# A helical minibinder on the strands of ribosomal protein uS17

The binder covered a surface made mostly of β-strands on bacterial uS17, a protein of the small ribosomal subunit. The surface combined a patch of isoleucine and valine side chains with a more polar stretch of lysine, arginine, threonine and tyrosine, and a loop glutamate lay at its edge.

Target sequence: MTAEISSKLHHRVIGIVVSHKPQKTAVVKVVNQIVHPKYKKRYTIYSKYSAHDPNNICKEGDKVEIIPSKPFSKTKRFAVVRVIE

Starting minibinder, 92 residues: SGRVIMALAKFMLEEMTMMFEQMGDYDNARELRMGIRELKRIERRYADDPEMMARTALRAVRRMIREAGSEELREMFQRAYNELMQMWREMQ

Predicted complex (target, then binder):
Amino acid sequence: MTAEISSKLHHRVIGIVVSHKPQKTAVVKVVNQIVHPKYKKRYTIYSKYSAHDPNNICKEGDKVEIIPSKPFSKTKRFAVVRVIE
Amino acid sequence: SGRVIMALAKFMLEEMTMMFEQMGDYDNARELRMGIRELKRIERRYADDPEMMARTALRAVRRMIREAGSEELREMFQRAYNELMQMWREMQ
């Protein structure tokens, strides 16, 4: 039960840093798979999120984990948790 | 840089592999793992040439579309290719 709910509600989001041009901000590309229980196929959704990186710990090309956070601005609603290798 | 394209391509295929493994579709997962191995070879070969790394990675994903063993995987490769191409164009 908890595992199924957690996969739907996601604890953490993983993506690739595609830009780190602004200081303390990583633009992260995320891949989501959507499974329609009623229909035949999976959808792949590619989303771009701005994540706060106050210590500039990541750079372009890094795989990172981000989490939802309180908004830093209208468009920056995530924070970088860590770099994943 | 073209290194971003490679990182994203590997990530996309890795996420697809996990999905198919969780579904028990080991044939599609095996094909994806072979594609990931090819991308890693390209990454090593063009480590000092990010533009060629990106172009070669894109060419490899396009070939994966043509050679896909299932319609579902073909559609997923096509979507990945389109996203990677869009990003590459935006970086030019």

The binder met this surface with helices 1 and 4. Helix 1 ran from target Val18 and Glu60, across Ile16 and Val31, to Arg42, while helix 4 lay against target Val18, Lys29 and Tyr46.

All structures, and all verdicts on whether a swap helped, hurt or left binding alone, were computed rather than measured. Each variant was made from the parent sequence, meaning the best design at that point, and compared with it.

## Helix 4 and the neighboring side of helix 1

The first variant combined two binder swaps, Met23 to Trp in helix 1 and Ala80 to Leu in helix 4. Met23 had rested against target Arg42, and Ala80 had grazed target Tyr46. The pair was predicted to weaken binding. Trp23 made only glancing contact with target Val35 and Arg42, and Leu80 still just brushed Tyr46. Poorer packing against Arg42 may have been the cost, although the two swaps were not separated.

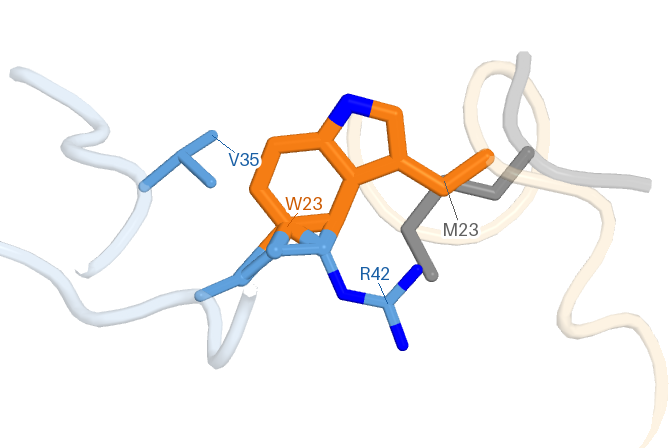
Binder Met23 to Trp near target Val35 and Arg42, with the old side chain in gray, the new one in orange and target residues in blue. In every panel, a dashed line is a polar contact in that particular model; the text goes by what most predictions agree on, which may be fewer bonds.

Binder Ala80, at the fringe of target Tyr46, was next changed alone to Met. The variant ranked about level with the parent sequence, and alanine stayed. Methionine touched the tyrosine as lightly as alanine had, which suggested that extra length found little to grip here.

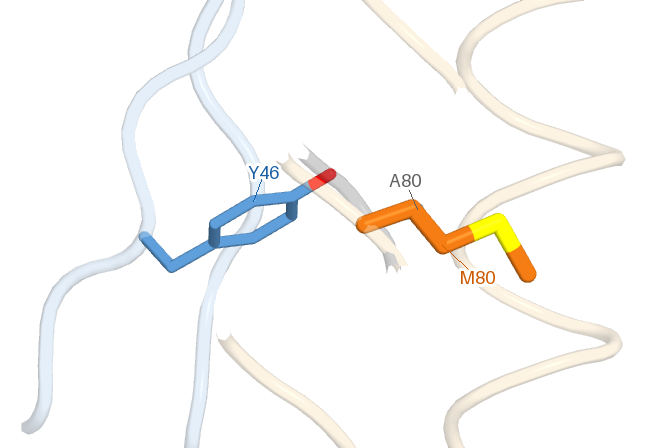
Binder Ala80 to Met beside target Tyr46.

Farther along helix 4, binder Glu90 to Gln removed the charge from a residue in faint contact with target Lys48. The swap was computed to be neutral and was not kept. Glutamine made the same marginal contact, so there was probably little interaction to lose.

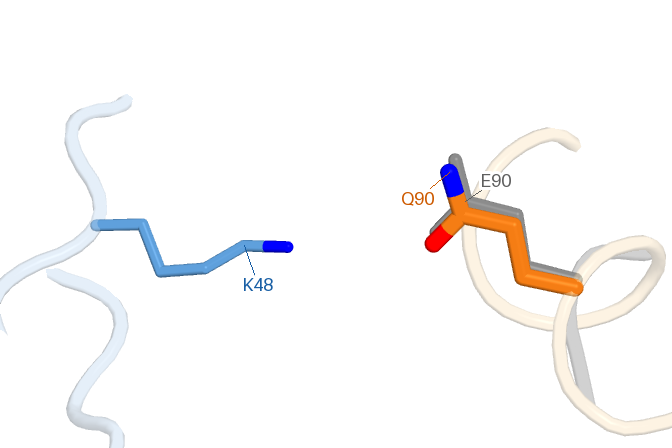
Binder Glu90 to Gln beside target Lys48.

Binder Arg79 to Lys altered a helix 4 residue that had skimmed target Tyr43, Thr44 and Tyr46. Predicted binding was essentially unchanged, and arginine was retained. Lysine hydrogen-bonded to the Thr44 backbone and lay against Thr44 and Tyr46. Elsewhere, binder Glu72 gained a salt bridge to target Arg42, and binder Glu83 and Met87 settled against target Lys29. The added contacts did not explain the flat result.

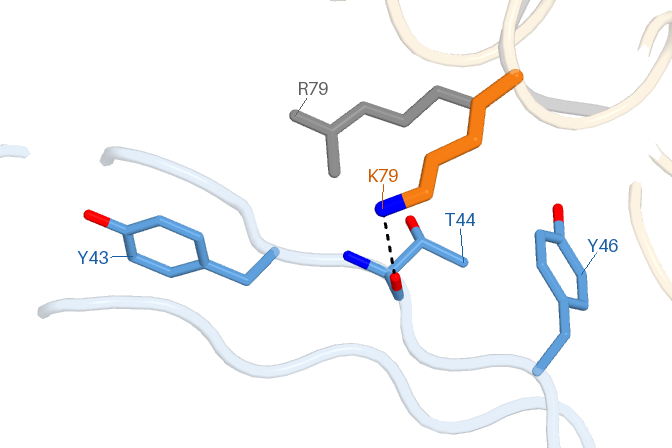
Binder Arg79 to Lys with target Tyr43, Thr44 and Tyr46.

Binder Met87 to Glu put an acid on helix 4 where methionine had leaned on target Val18. This variant was predicted to bind more tightly and became the parent sequence. Glu87 lay along target Lys29 and formed salt bridges with both Lys29 and Lys48. A carboxylate between two lysines probably suited the site better than a hydrophobic contact with valine. Binder Glu72 also paired with target Arg42, and binder Arg79 hydrogen-bonded to the target Thr44 backbone, but similar contacts had brought no gain in the preceding variant.

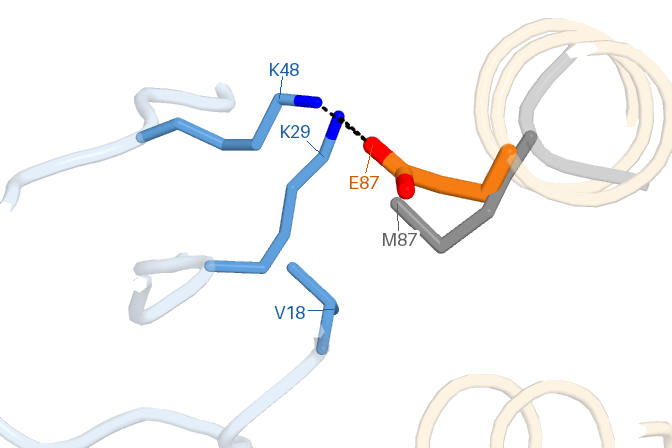
Binder Met87 to Glu among target Val18, Lys29 and Lys48.

Binder Met12 to Ile was then combined with Glu87 to Tyr. Met12, in helix 1, had contacted target Tyr46, while Glu87 had bridged the two lysines. The variant was far inferior by the score and was dropped. Ile12 still met Tyr46, whereas Tyr87 lay against target Val18 and hydrogen-bonded to its backbone. Loss of the salt bridges was the likeliest cause, though β-branched isoleucine, less suited to a helix than methionine, may have contributed.

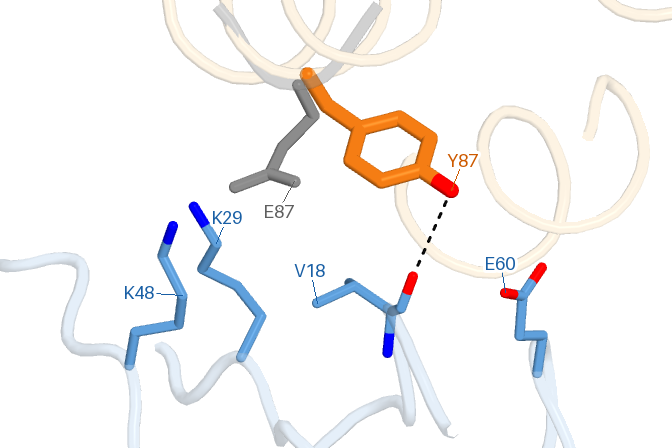
Binder Glu87 to Tyr with target Val18, Lys29, Lys48 and Glu60.

## The polar rim

The next variant carried binder Glu14 to Ile in helix 1 and Gly24 to Phe in a loop. Glu14 had formed a salt bridge with target Lys63, and Gly24 had made no lasting contact with the target. Together they were computed to be strongly unfavorable. Neither new residue engaged the target consistently, although binder Glu87 gained contact with target Val18. The lost salt bridge could have mattered, as could a loop that needed glycine's backbone freedom, and this variant could not distinguish the two.

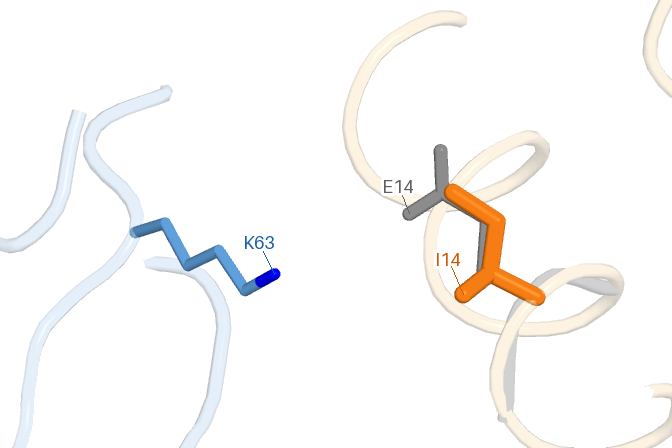
Binder Glu14 to Ile near target Lys63.

Binder Glu90, which in this parent sequence formed a salt bridge with target Lys48, was changed to Trp. The ranking hardly moved, and glutamate stayed. Tryptophan found no stable partner on the target, and the bridge from binder Glu72 to target Arg42 also disappeared. Both ion pairs therefore seemed dispensable, as solvent-exposed ones often are.

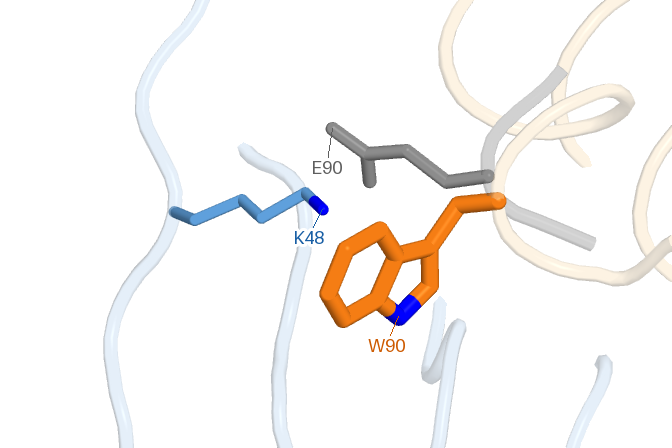
Binder Glu90 to Trp near target Lys48.

At the binder's N-terminus, Ser1 to His enlarged a residue that had only brushed target Glu60. Binding was predicted to stay about the same, and the swap was left behind. Histidine touched Glu60 just as lightly, probably because a chain end has little to hold it in place. Binder Glu15 gained a backbone hydrogen bond with target Gln33, and binder Glu72 again lost its bridge to target Arg42.

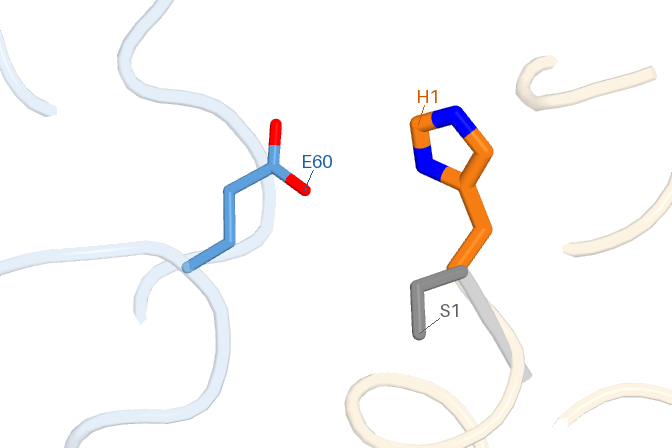
Binder Ser1 to His beside target Glu60.

Binder Glu83 to Gln neutralized a helix 4 residue that had paired with target Lys29 and rested on Tyr46. The variant was comparable by the score, so the parent sequence stood. Glutamine hydrogen-bonded to Lys29 and lay against both Lys29 and Tyr46. An amide of similar shape apparently did the job without a charge.

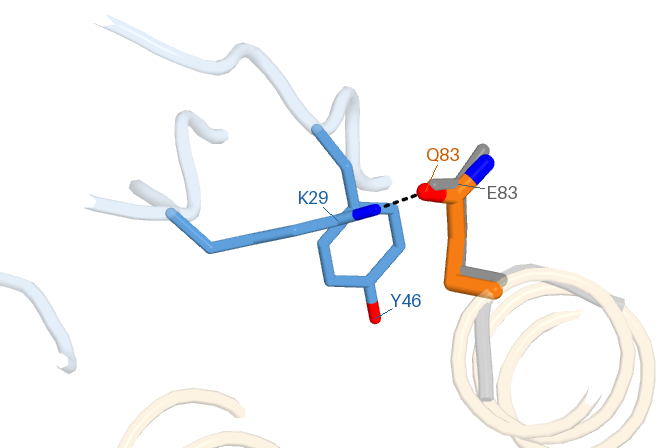
Binder Glu83 to Gln with target Lys29 and Tyr46.

Binder Arg79 to Gly removed the side chain that had hydrogen-bonded to the target Thr44 backbone. The swap made no appreciable difference to predicted binding and was not adopted. Glycine had only a faint contact with target Tyr46. Together with the earlier lysine variant, this suggested that the hydrogen bond contributed little.

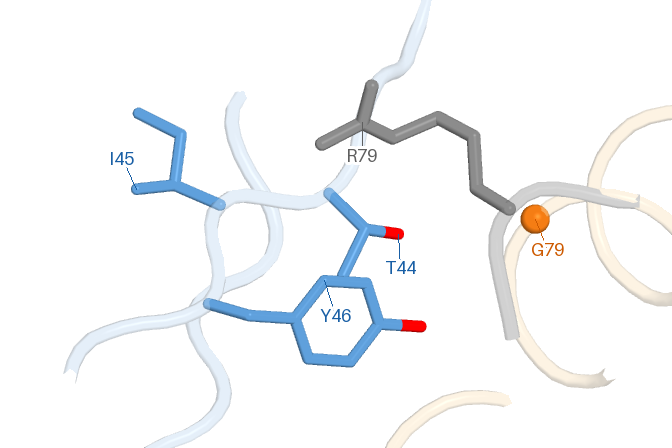
Binder Arg79 to Gly with target Thr44, Ile45 and Tyr46.

## The hydrophobic patch and its surroundings

Two helix 1 swaps came together in binder Phe11 to Glu and Phe20 to His. Phe11 had covered target Ile14, Gly15, Ile16, Val31 and Lys63, and Phe20 had lain against target Arg42. The variant ranked lower. Glu11 kept Ile16 and Val31 and formed a salt bridge with Lys63, but it lost Ile14 and Gly15, while His20 stayed on Arg42. Binder Ser1 gained a backbone hydrogen bond with target Glu60, and binder Met12 and Glu15 reached target Val31 and Gln33, respectively. These additions probably could not repay the exchange of an aromatic ring for a charge on a nonpolar surface, although His20 may have shared the blame.

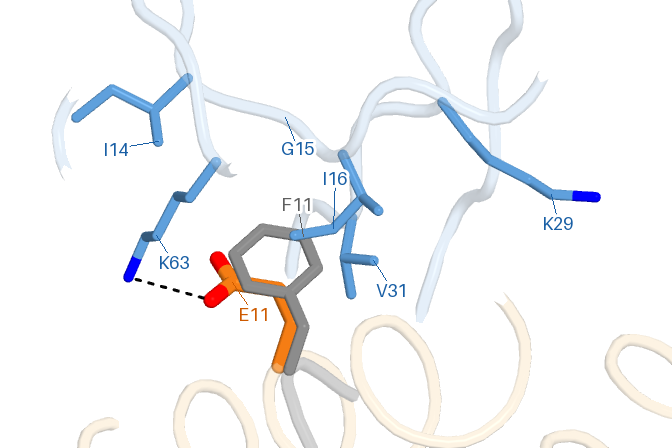
Binder Phe11 to Glu with target Ile14, Gly15, Ile16, Lys29, Val31 and Lys63.

Binder Ala7 to Gly was paired with Arg79 to Trp. Ala7, in helix 1, had sat against target Ile16 and Gly61, and Arg79 had bonded to the target Thr44 backbone. The pair was predicted to weaken binding greatly. The binder could not be placed reliably on the target, so no contacts were available to explain the result. Glycine may have loosened helix 1 and removed a snug methyl group, or tryptophan may have been too bulky for a position that had accepted lysine and glycine.

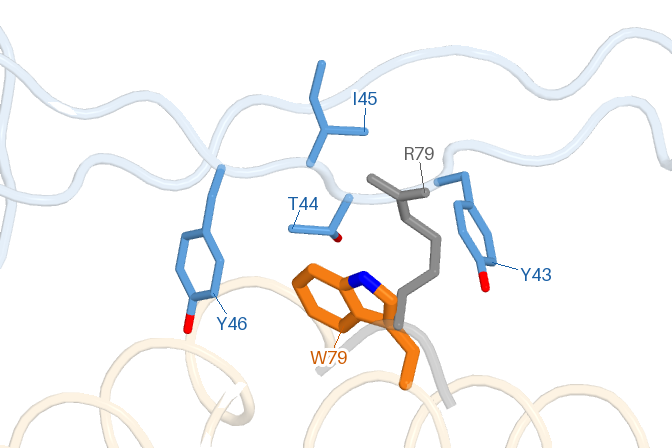
Binder Arg79 to Trp with target Tyr43, Thr44, Ile45 and Tyr46.

## Along the two contact helices

Binder Glu72 to Asp shortened a helix 4 residue that had lain against target Arg42 and formed a salt bridge with it. The variant ranked alongside the parent sequence and was not carried forward. Aspartate lost Arg42 and only grazed target Lys41, a further sign that this bridge was worth little.

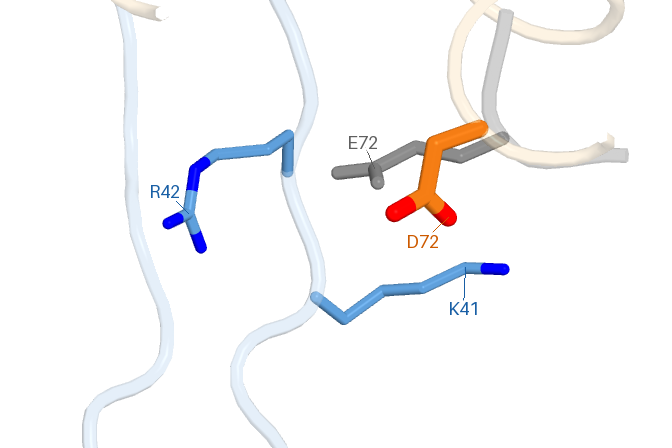
Binder Glu72 to Asp near target Lys41 and Arg42.

Binder Glu87 to Ala cut back the side chain that had paired with target Lys29 and Lys48. The variant was predicted to bind more weakly, so glutamate stayed. Alanine made no persistent target contact, and a new contact between binder Met76 and target Thr44 did not compensate. As a single swap, this supported the inference that reaching the two lysines gave Glu87 its value.

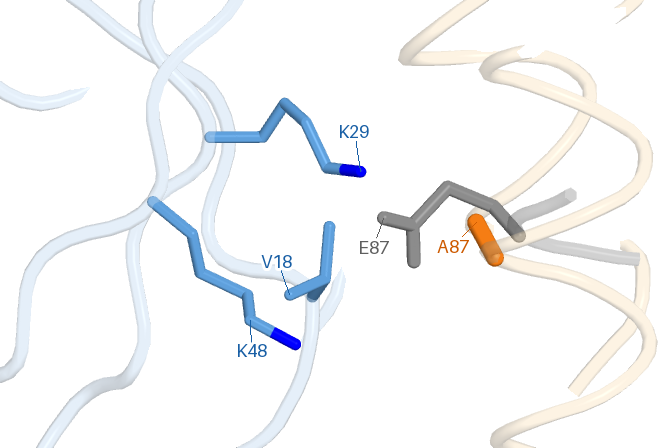
Binder Glu87 to Ala with target Val18, Lys29 and Lys48.

In helix 1, binder Val4 to Ala was combined with Glu15 to Tyr. Val4 had touched target Val18 and Glu60, and Glu15 had rested on target Val31. The pair was predicted to strengthen binding, and both swaps were kept. Tyr15 spread over target Val31, Asn32, Gln33 and Thr44 and hydrogen-bonded to the Gln33 backbone. Ala4 kept Glu60 but released Val18, which binder Glu87 now touched. Binder Ser1 gained a backbone hydrogen bond with target Glu60, binder Met19 reached target Thr44, and binder Glu72 lost its bridge to target Arg42. Tyrosine's broad ring and polar tip plausibly suited this partly polar surface, but the smaller residue at position 4 may also have helped the helix settle, and neither swap was tested alone.

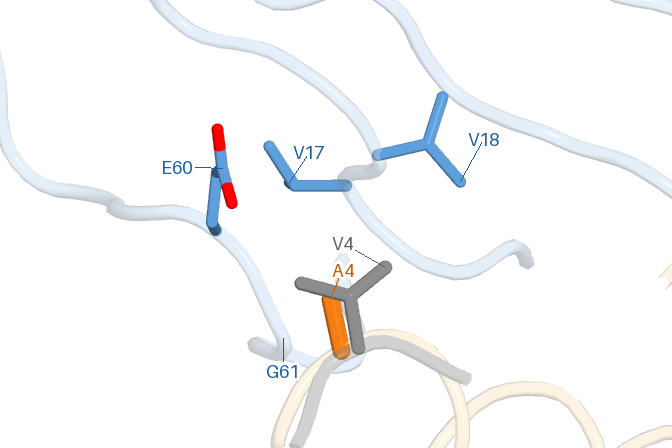
Binder Val4 to Ala with target Val17, Val18, Glu60 and Gly61.

## The interface as a whole

The best design carried Val4 to Ala, Glu15 to Tyr and Met87 to Glu. It ranked far higher than the starting design, and its interface was predicted with confidence.

Final sequence: SGRAIMALAKFMLEYMTMMFEQMGDYDNARELRMGIRELKRIERRYADDPEMMARTALRAVRRMIREAGSEELREMFQRAYNELMQEWREMQ

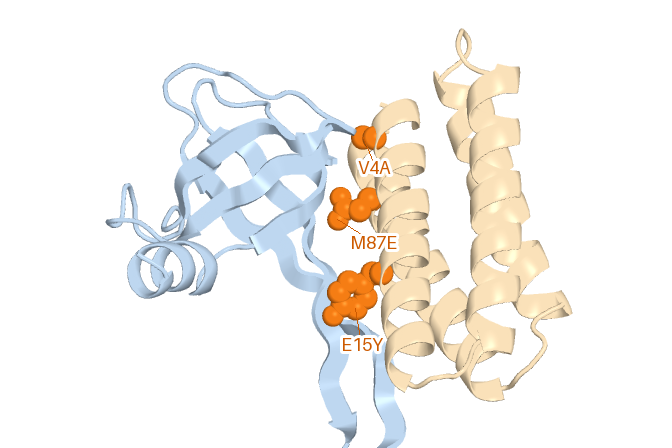
The final complex, with the target in pale blue, the binder in pale orange and the side chains that differ from the start as orange spheres.

On helix 4, the predictions most clearly favored glutamate at binder position 87, within reach of target Lys29 and Lys48. Methionine and alanine were each inferior there, as was the variant containing tyrosine. Binder position 83 accepted either glutamate or glutamine against target Lys29 and Tyr46. Single swaps at binder positions 1, 72, 79, 80 and 90 changed little, even when they made or broke polar contacts.

On helix 1, the evidence came from paired swaps and was less direct. The favored designs kept Phe11 over the target's Ile14, Ile16 and Val31, with Ala7 against target Ile16 and Gly61, Met12 on target Tyr46, Glu14 paired with target Lys63 and Met23 on target Arg42. A small residue at binder position 4 together with tyrosine at 15, facing target Val31 to Gln33, improved the ranking further.

The predictions argued against giving up the acid at binder position 87. They also disfavored the combinations that put a charge at 11, glycine at 7 with tryptophan at 79, hydrophobic residues at 14 and 24, or added bulk at 23 and 80. Overall, they favored a binder that laid aromatic side chains across the target's strands, kept small ones beside its Glu60 and Gly61, and placed a carboxylate between its Lys29 and Lys48.